# Supplementary Note: Sequential Edits to a Two-Helix Minibinder Against a DUF4252 Domain-Containing Protein

The target is a DUF4252 domain-containing protein from Sphingobacteriaceae.

Target sequence: MKRYLIILLLLTGACAYGQGVTFNDLTNLSHLDNGEANTYLTQARSFRLDNSQAVNRQLIEQYKKAGENAKYEIVEVGNGIPLGDGAMLRTVYYKSNNKQFISNLISQAAKSGLKLSFKGLDDTKNIFIFDDDLYNITINLDLYGKFGMVIVKQKELQEY

Starting binder sequence: QLTASQFEFILIYRLLNRIAKNGNFDFSFNDDDDDDGFSFSADDDSSSSRRRRLLFRRLIRILRRKFRKDPSFREFAKSYLKSQ

The predicted pose of the binder on its target:
């Protein structure tokens, strides 16, 4: 009885621990202020605040989550453009040296109903750009699998 | 002490409330709805309200998917909303 309970708990925990940040995590973060993002990343996603700096009167904060085998995830929040109604068009940056996490994010973006508006290859990386009414998402994945980056930008909607 | 999922729900719910307040949306949770439990109405048709409506619908879709896949997440959401 106790052995099976421990094994079940370990399996459940390992499955939860084996998943990187999701596409919905990144889009959710793009709508949160720095305090809310801190709670989301530290309490809901096990990140630690790694660095904080002021740039152009915006507090830019980087969060880091270390994984196994020298893998890591970094989320940066605080970049944005204020709107006149008190809202903010935030940009969230995500970086990882885990190519599977970046590949998962590409797949999730494609399945989320965004239009793939660009897919290209340069000498060093694959480039994917996804777009809809709310977001423009750039995903770069190094050809050698050492590094990837996701940029989630909120869009200003076209007025008619 | 709250779980990671519970923190996630609370933050998404706070965001939904903020959008509803700023966009003059009414929304409610309905226990009898087997698919999502949320309904909403809006009475403002401005273009800034269009952005808020698109975001609101996206967040509701995220919650609907999680409720279908995780009954304990749905039960926490019901309990949390009753305590508000």

Every structure and every binding outcome described here is computed; none has been measured in an experiment.

## R52->N

The first candidate replaces an arginine in the binder's second helix with asparagine, and it ranks far better than the starting design in silico. In the starting model, binder R52 forms a salt bridge with target D85. N52 is shorter and uncharged, and it makes no steady contact with the target. The listed contacts therefore do not explain the gain: a charge pair disappears, yet computed binding goes up. At the least, this salt bridge does not seem to be one the predicted interface depends on. N52 is carried forward into the working design.

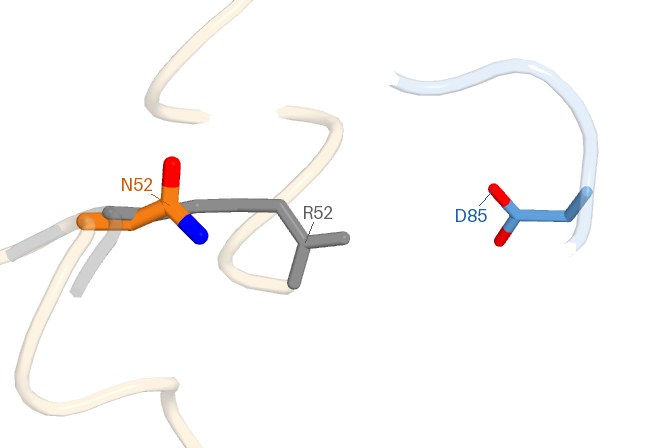
Close-up of R52->N, with the old side chain in gray, the new one in orange and target residue D85 in blue. These views use one predicted model apiece and draw its polar contacts as dashes; the text counts only contacts that most of the models share.

## R58->M/L59->N

This candidate changes two neighbors further along the second helix, and it is predicted to impair binding by a large margin. In the working design, binder R58 hydrogen-bonds to target N24 and T27 and lies against Y135, while L59 makes only marginal contact with N28. The edited binder has no reliably modelled placement on the target, so no new contacts can be read. Methionine cannot replace arginine's charge or its hydrogen bonds, which may contribute, but the pair leaves the two effects tangled. The working design keeps R58 and L59.

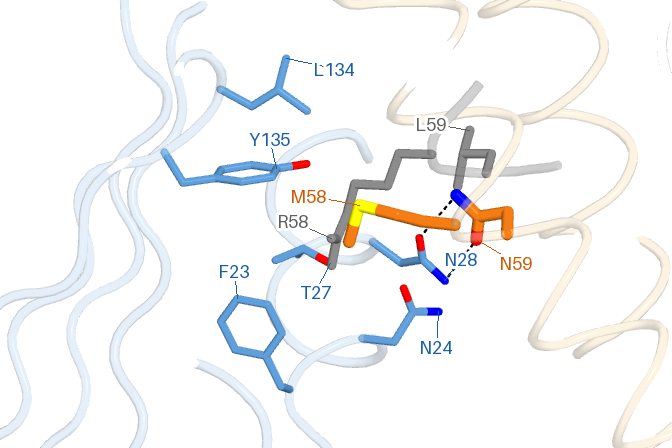
Close-up of R58->M/L59->N, with target residues F23, N24, T27, N28, L134 and Y135.

## I62->Y

Here a single isoleucine near the end of the second helix becomes tyrosine, and the predicted effect is neutral: the candidate ranks about level with the working design. Binder I62 packs against target N24, and Y62 does the same. Elsewhere, binder I12 now packs on N28 and R50 on L157, but these additions bring no computed advantage. The unchanged main contact is consistent with the flat result. I62 stays.

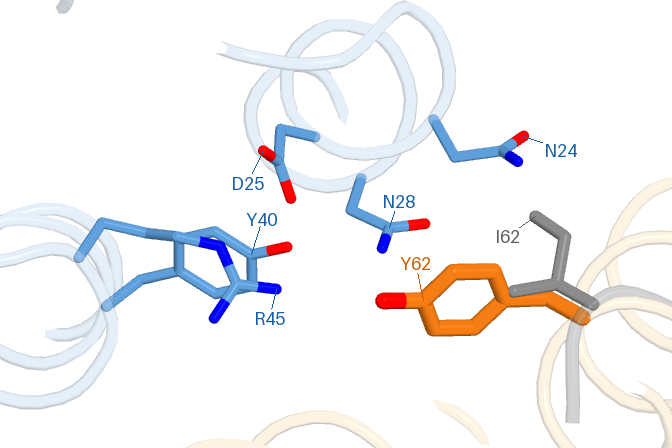
Close-up of I62->Y, with target residues N24, D25, N28, Y40 and R45.

## E8->S/R51->A

This candidate trims one charged residue on each helix, and it underperforms the working design in silico by a wide margin. Binder E8, on the first helix, pairs with target R45, although it also sits near the like-charged D25. Binder R51, on the second, hydrogen-bonds to Q154 and to the backbone of K155, packs on L157, and makes a further hydrogen bond to E159 through its own backbone. Serine has no charge to offer R45, and alanine is too small to replace arginine's reach, so lost contacts are a plausible cause. The edited complex has no dependable modelled pose, however, and the two edits cannot be judged separately. Both original residues remain.

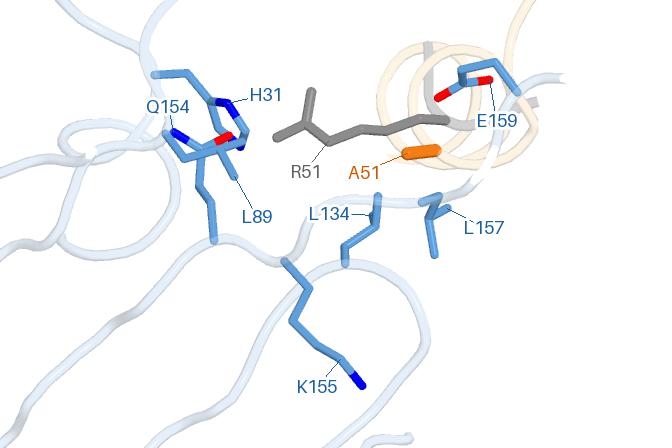
Close-up of R51->A, laid onto the earlier design's pose, with target residues H31, L89, L134, Q154, K155, L157 and E159.

## R51->Y/I62->Q

Two second-helix positions change together, and the candidate outperforms the working design in silico. Where R51 relied largely on hydrogen bonds, Y51 packs on target L134 and L157 while still hydrogen-bonding to Q154. Q62 keeps the packing on N24 and adds a hydrogen bond to N28. Binder R58 also switches partners, giving up its hydrogen bonds to N24 and T27 for a salt bridge with D132. Tyrosine's aromatic ring suits the two target leucines, and glutamine's polar end suits an asparagine, so either edit could help; the pair does not show which one does. Both Y51 and Q62 enter the working design.

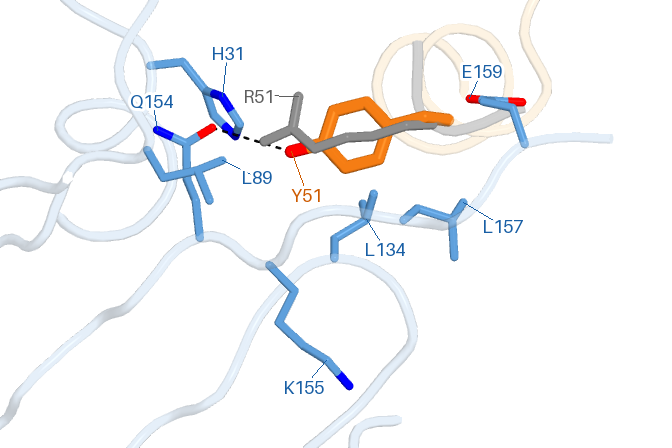
Close-up of R51->Y, with target residues H31, L89, L134, Q154, K155, L157 and E159.

## I12->L/S48->A

This candidate makes one small change on each helix, and its predicted effect is positive. Binder I12 has only a fleeting contact with target N28, whereas L12 packs on it. S48 has no steady partner, and A48 gains just a marginal touch on L157. Leucine's differently branched side chain may fill the space beside N28 better, though the alanine could also contribute. L12 and A48 are both carried forward.

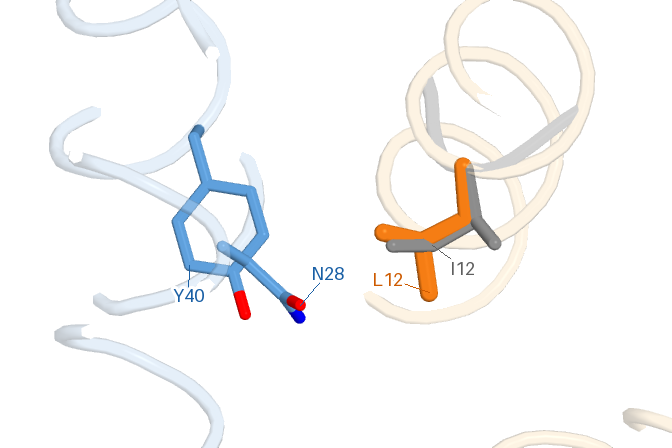
Close-up of I12->L, with target residues N28 and Y40.

## L11->F/L54->F

One leucine on each helix becomes phenylalanine, and computed binding goes down sharply. The direct contacts hardly register the change: position 11 still packs on target E36, T39 and Y40, and position 54 still packs on D133 and L134. Binder R50 gains packing on Y160, while L12 loses its packing on N28. The larger aromatic rings may simply fit less well in spaces that leucine fills, but which one does the harm is unresolved. L11 and L54 are retained.

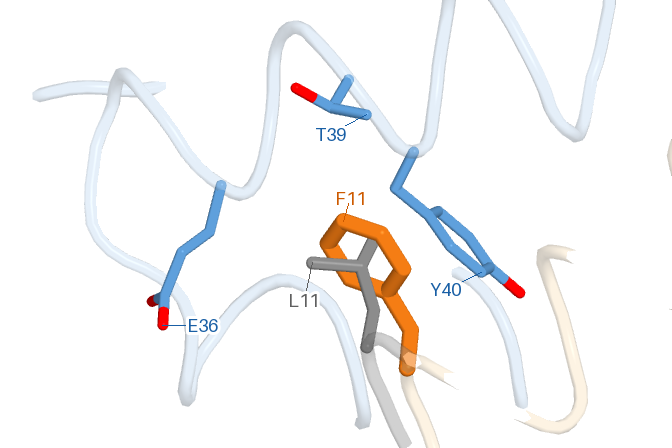
Close-up of L11->F, with target residues E36, T39 and Y40.

## R18->N/A48->M

This candidate edits an arginine on the first helix and the recently introduced alanine on the second, and it ranks far worse than the working design. Binder R18 hydrogen-bonds to the backbone of target H31 and forms a salt bridge with E36; N18 makes no steady contact at all. M48 also loses the slight touch that A48 had on L157. Elsewhere, R50 gains a salt bridge with D133, but K66 comes close to the like-charged R45. The loss of a positive charge facing E36 is a likely contributor, though the pair alone cannot prove it. R18 and A48 stay.

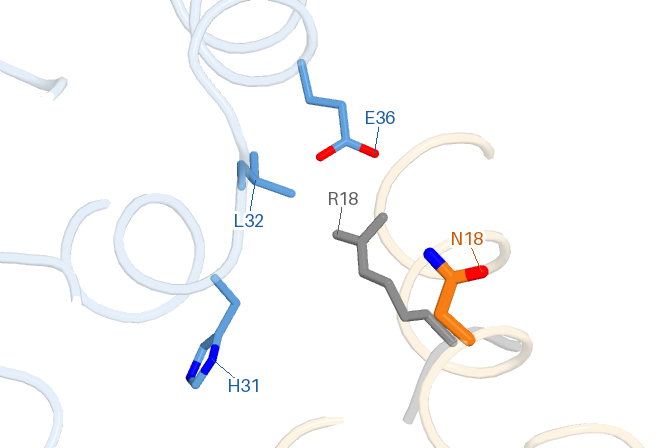
Close-up of R18->N, with target residues H31, L32 and E36.

## S47->Y/Q62->L

Two second-helix residues change, and the candidate is predicted to impair binding strongly. Binder S47 hydrogen-bonds to the backbone of target Q158 and packs on E159; Y47 shifts both kinds of contact to L157. L62 still packs on N24 but cannot keep Q62's hydrogen bond to N28, because its side chain is purely hydrocarbon. That loss may matter, as may the bulk of Y47, and the two are not separated here. The working design keeps S47 and Q62.

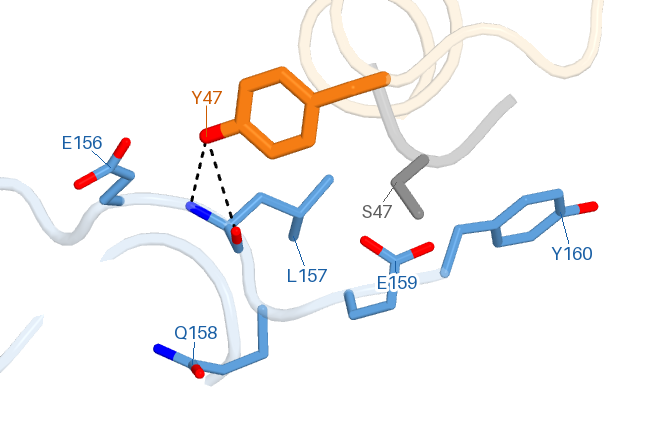
Close-up of S47->Y, with target residues E156, L157, Q158, E159 and Y160.

## L11->M/R14->V

Both edits fall on the first helix, and together they rank worse in silico. M11 retains the packing of L11 on target E36, T39 and Y40 and even reaches L32. Binder R14, by contrast, forms a salt bridge with E36, and V14 only grazes that residue. Valine has no charge to pair with the glutamate, which is the more visible loss, although L12 also stops packing on N28. The share due to each edit remains open. L11 and R14 are kept.

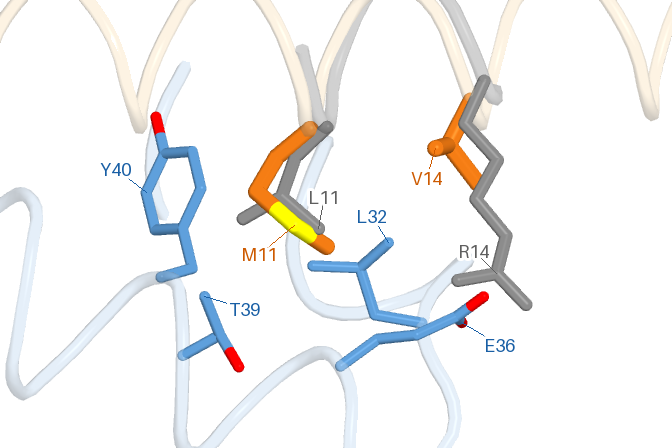
Close-up of L11->M/R14->V, with target residues L32, E36, T39 and Y40.

## Q62->N

This single edit shortens the side chain at position 62 while keeping its amide, and it underperforms the working design in silico. Binder Q62 packs on target N24 and hydrogen-bonds to N28; N62 still packs on N24 but makes its hydrogen bond there too, leaving N28. Asparagine's shorter reach is a plausible reason. Elsewhere, L54 loses its packing on L134, and K66 moves near the like-charged R45. Q62 stays.

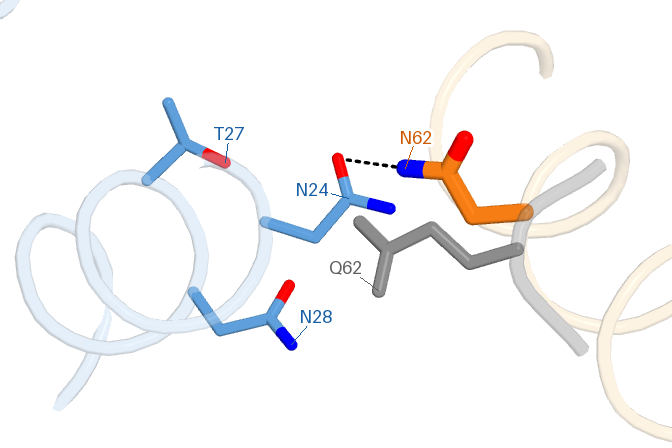
Close-up of Q62->N, with target residues N24, T27 and N28.

## A4->E/L11->Y

Two first-helix residues change, and the predicted effect is strongly negative. E4 keeps the packing of A4 on target A44 and adds a hydrogen bond to S46. Y11 packs on the same E36, T39 and Y40 as L11 does. Nearby, binder F7 trades T39 for A44, and E8 now packs on Y40. Contacts are gained as well as lost, so the list does not explain the large drop, and neither edit can be singled out. A4 and L11 remain.

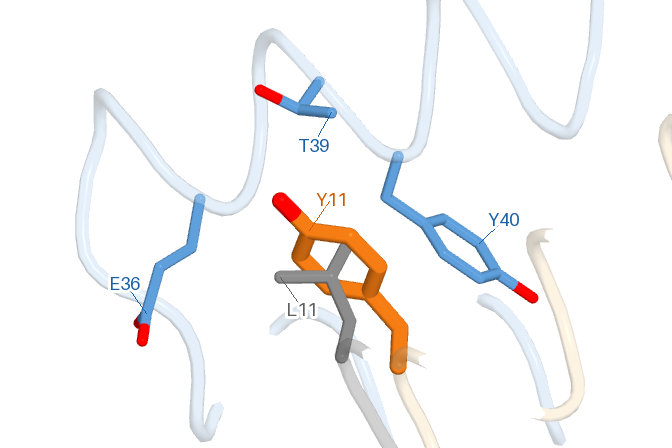
Close-up of L11->Y, with target residues E36, T39 and Y40.

## R18->N

This candidate tests the arginine-to-asparagine edit by itself, with A48 in place, and it ranks far worse than the working design. As in the earlier pair, the hydrogen bond to the backbone of target H31 and the salt bridge with E36 both vanish, and N18 finds no steady partner. The edit is thus enough on its own for a large predicted loss, most simply because a long, positively charged side chain has been removed from beside an acidic residue. R18 stays.

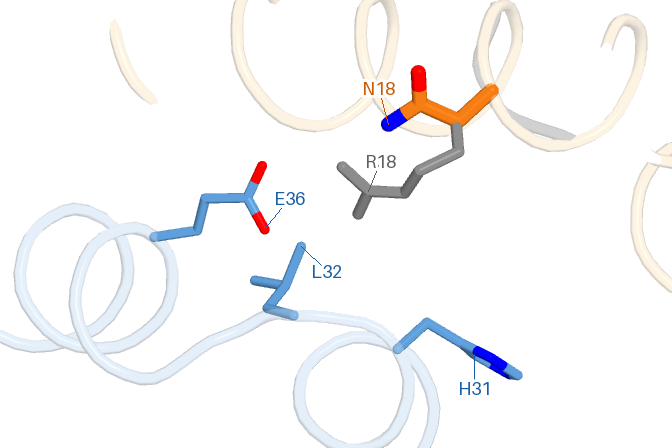
Close-up of R18->N, with target residues H31, L32 and E36.

## L59->N

Here the leucine beside R58 is changed alone, and computed binding again falls far below that of the working design. Binder L59 makes only marginal contact with target N28, and N59 does the same, so the interface contacts offer no explanation. Swapping a greasy side chain for a polar one might disturb the binder itself, but that is only an inference. L59 is retained.

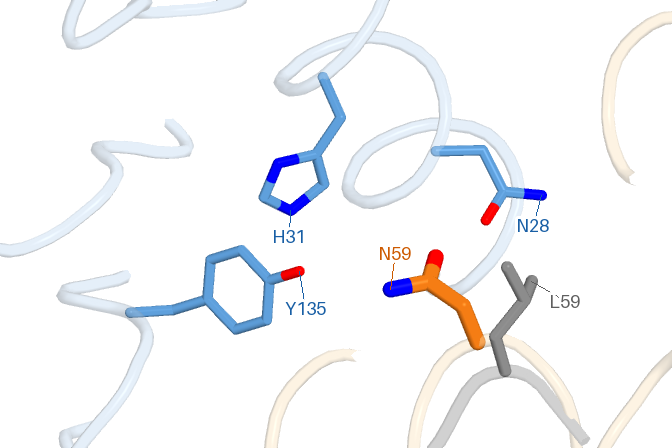
Close-up of L59->N, with target residues N28, H31 and Y135.

## L15->Y/L54->N

One leucine on each helix becomes a more polar residue, and the candidate is predicted to impair binding by a large margin. Y15 still packs on target H31 and adds a hydrogen bond to it. N54 keeps its packing on L134 but loses D133. Asparagine is smaller and more polar than leucine, a poorer match for L134, yet the tyrosine may be equally to blame. Both leucines stay in the working design.

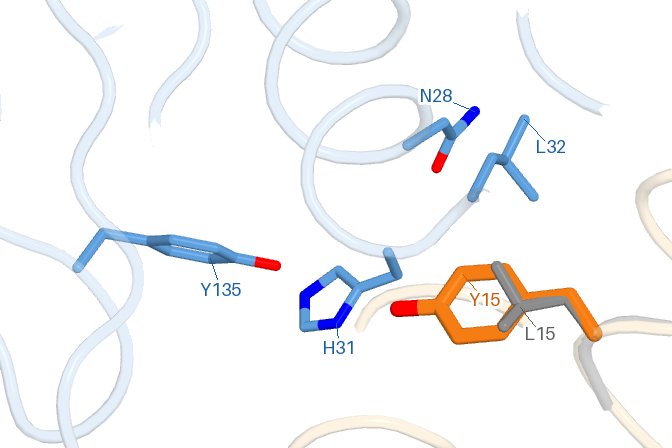
Close-up of L15->Y, with target residues N28, H31, L32 and Y135.

## Overall best design

The best design carries R52->N, R51->Y/I62->Q and I12->L/S48->A, and it ranks far better than the starting design in silico.

Final binder sequence: QLTASQFEFILLYRLLNRIAKNGNFDFSFNDDDDDDGFSFSADDDSSASRYNRLLFRRLIRQLRRKFRKDPSFREFAKSYLKSQ

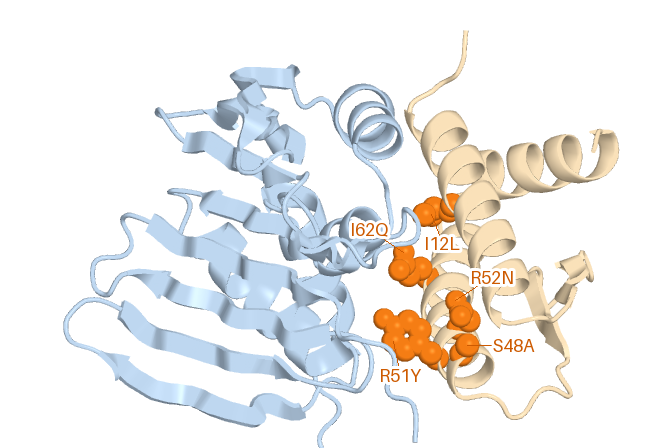
The whole final complex, with the target in pale blue, the binder in pale orange and the side chains that differ from the start as orange spheres.

## What this target wants from a binder

On the first helix, the predictions favor arginine at 18 most clearly, since its loss alone is costly; it serves target E36 and the backbone of H31. R14 also pairs with E36, and keeping it is favored, though its only test was a joint one. Leucine is the best residue tried at 11, against E36, T39 and Y40: phenylalanine, methionine and tyrosine all appear in poorer candidates, always alongside another edit. Leucine at 12, beside N28, comes with a predicted gain shared with A48.

On the second helix, the predictions favor tyrosine at 51, where it can pack on L134 and L157, and glutamine at 62, which reaches both N24 and N28. The two arrived together, but shortening Q62 to asparagine is unfavorable by itself. Leucine at 54 looks preferable to phenylalanine or asparagine, again only from paired edits. Leucine at 59 should stay, even though it scarcely meets the target.

What to avoid, on these predictions, is removing the positive charge that faces E36, putting asparagine at 59, or assuming that similar contacts mean similar binding. Nor is every salt bridge worth keeping: giving up the one between binder R52 and target D85 accompanies a large computed gain.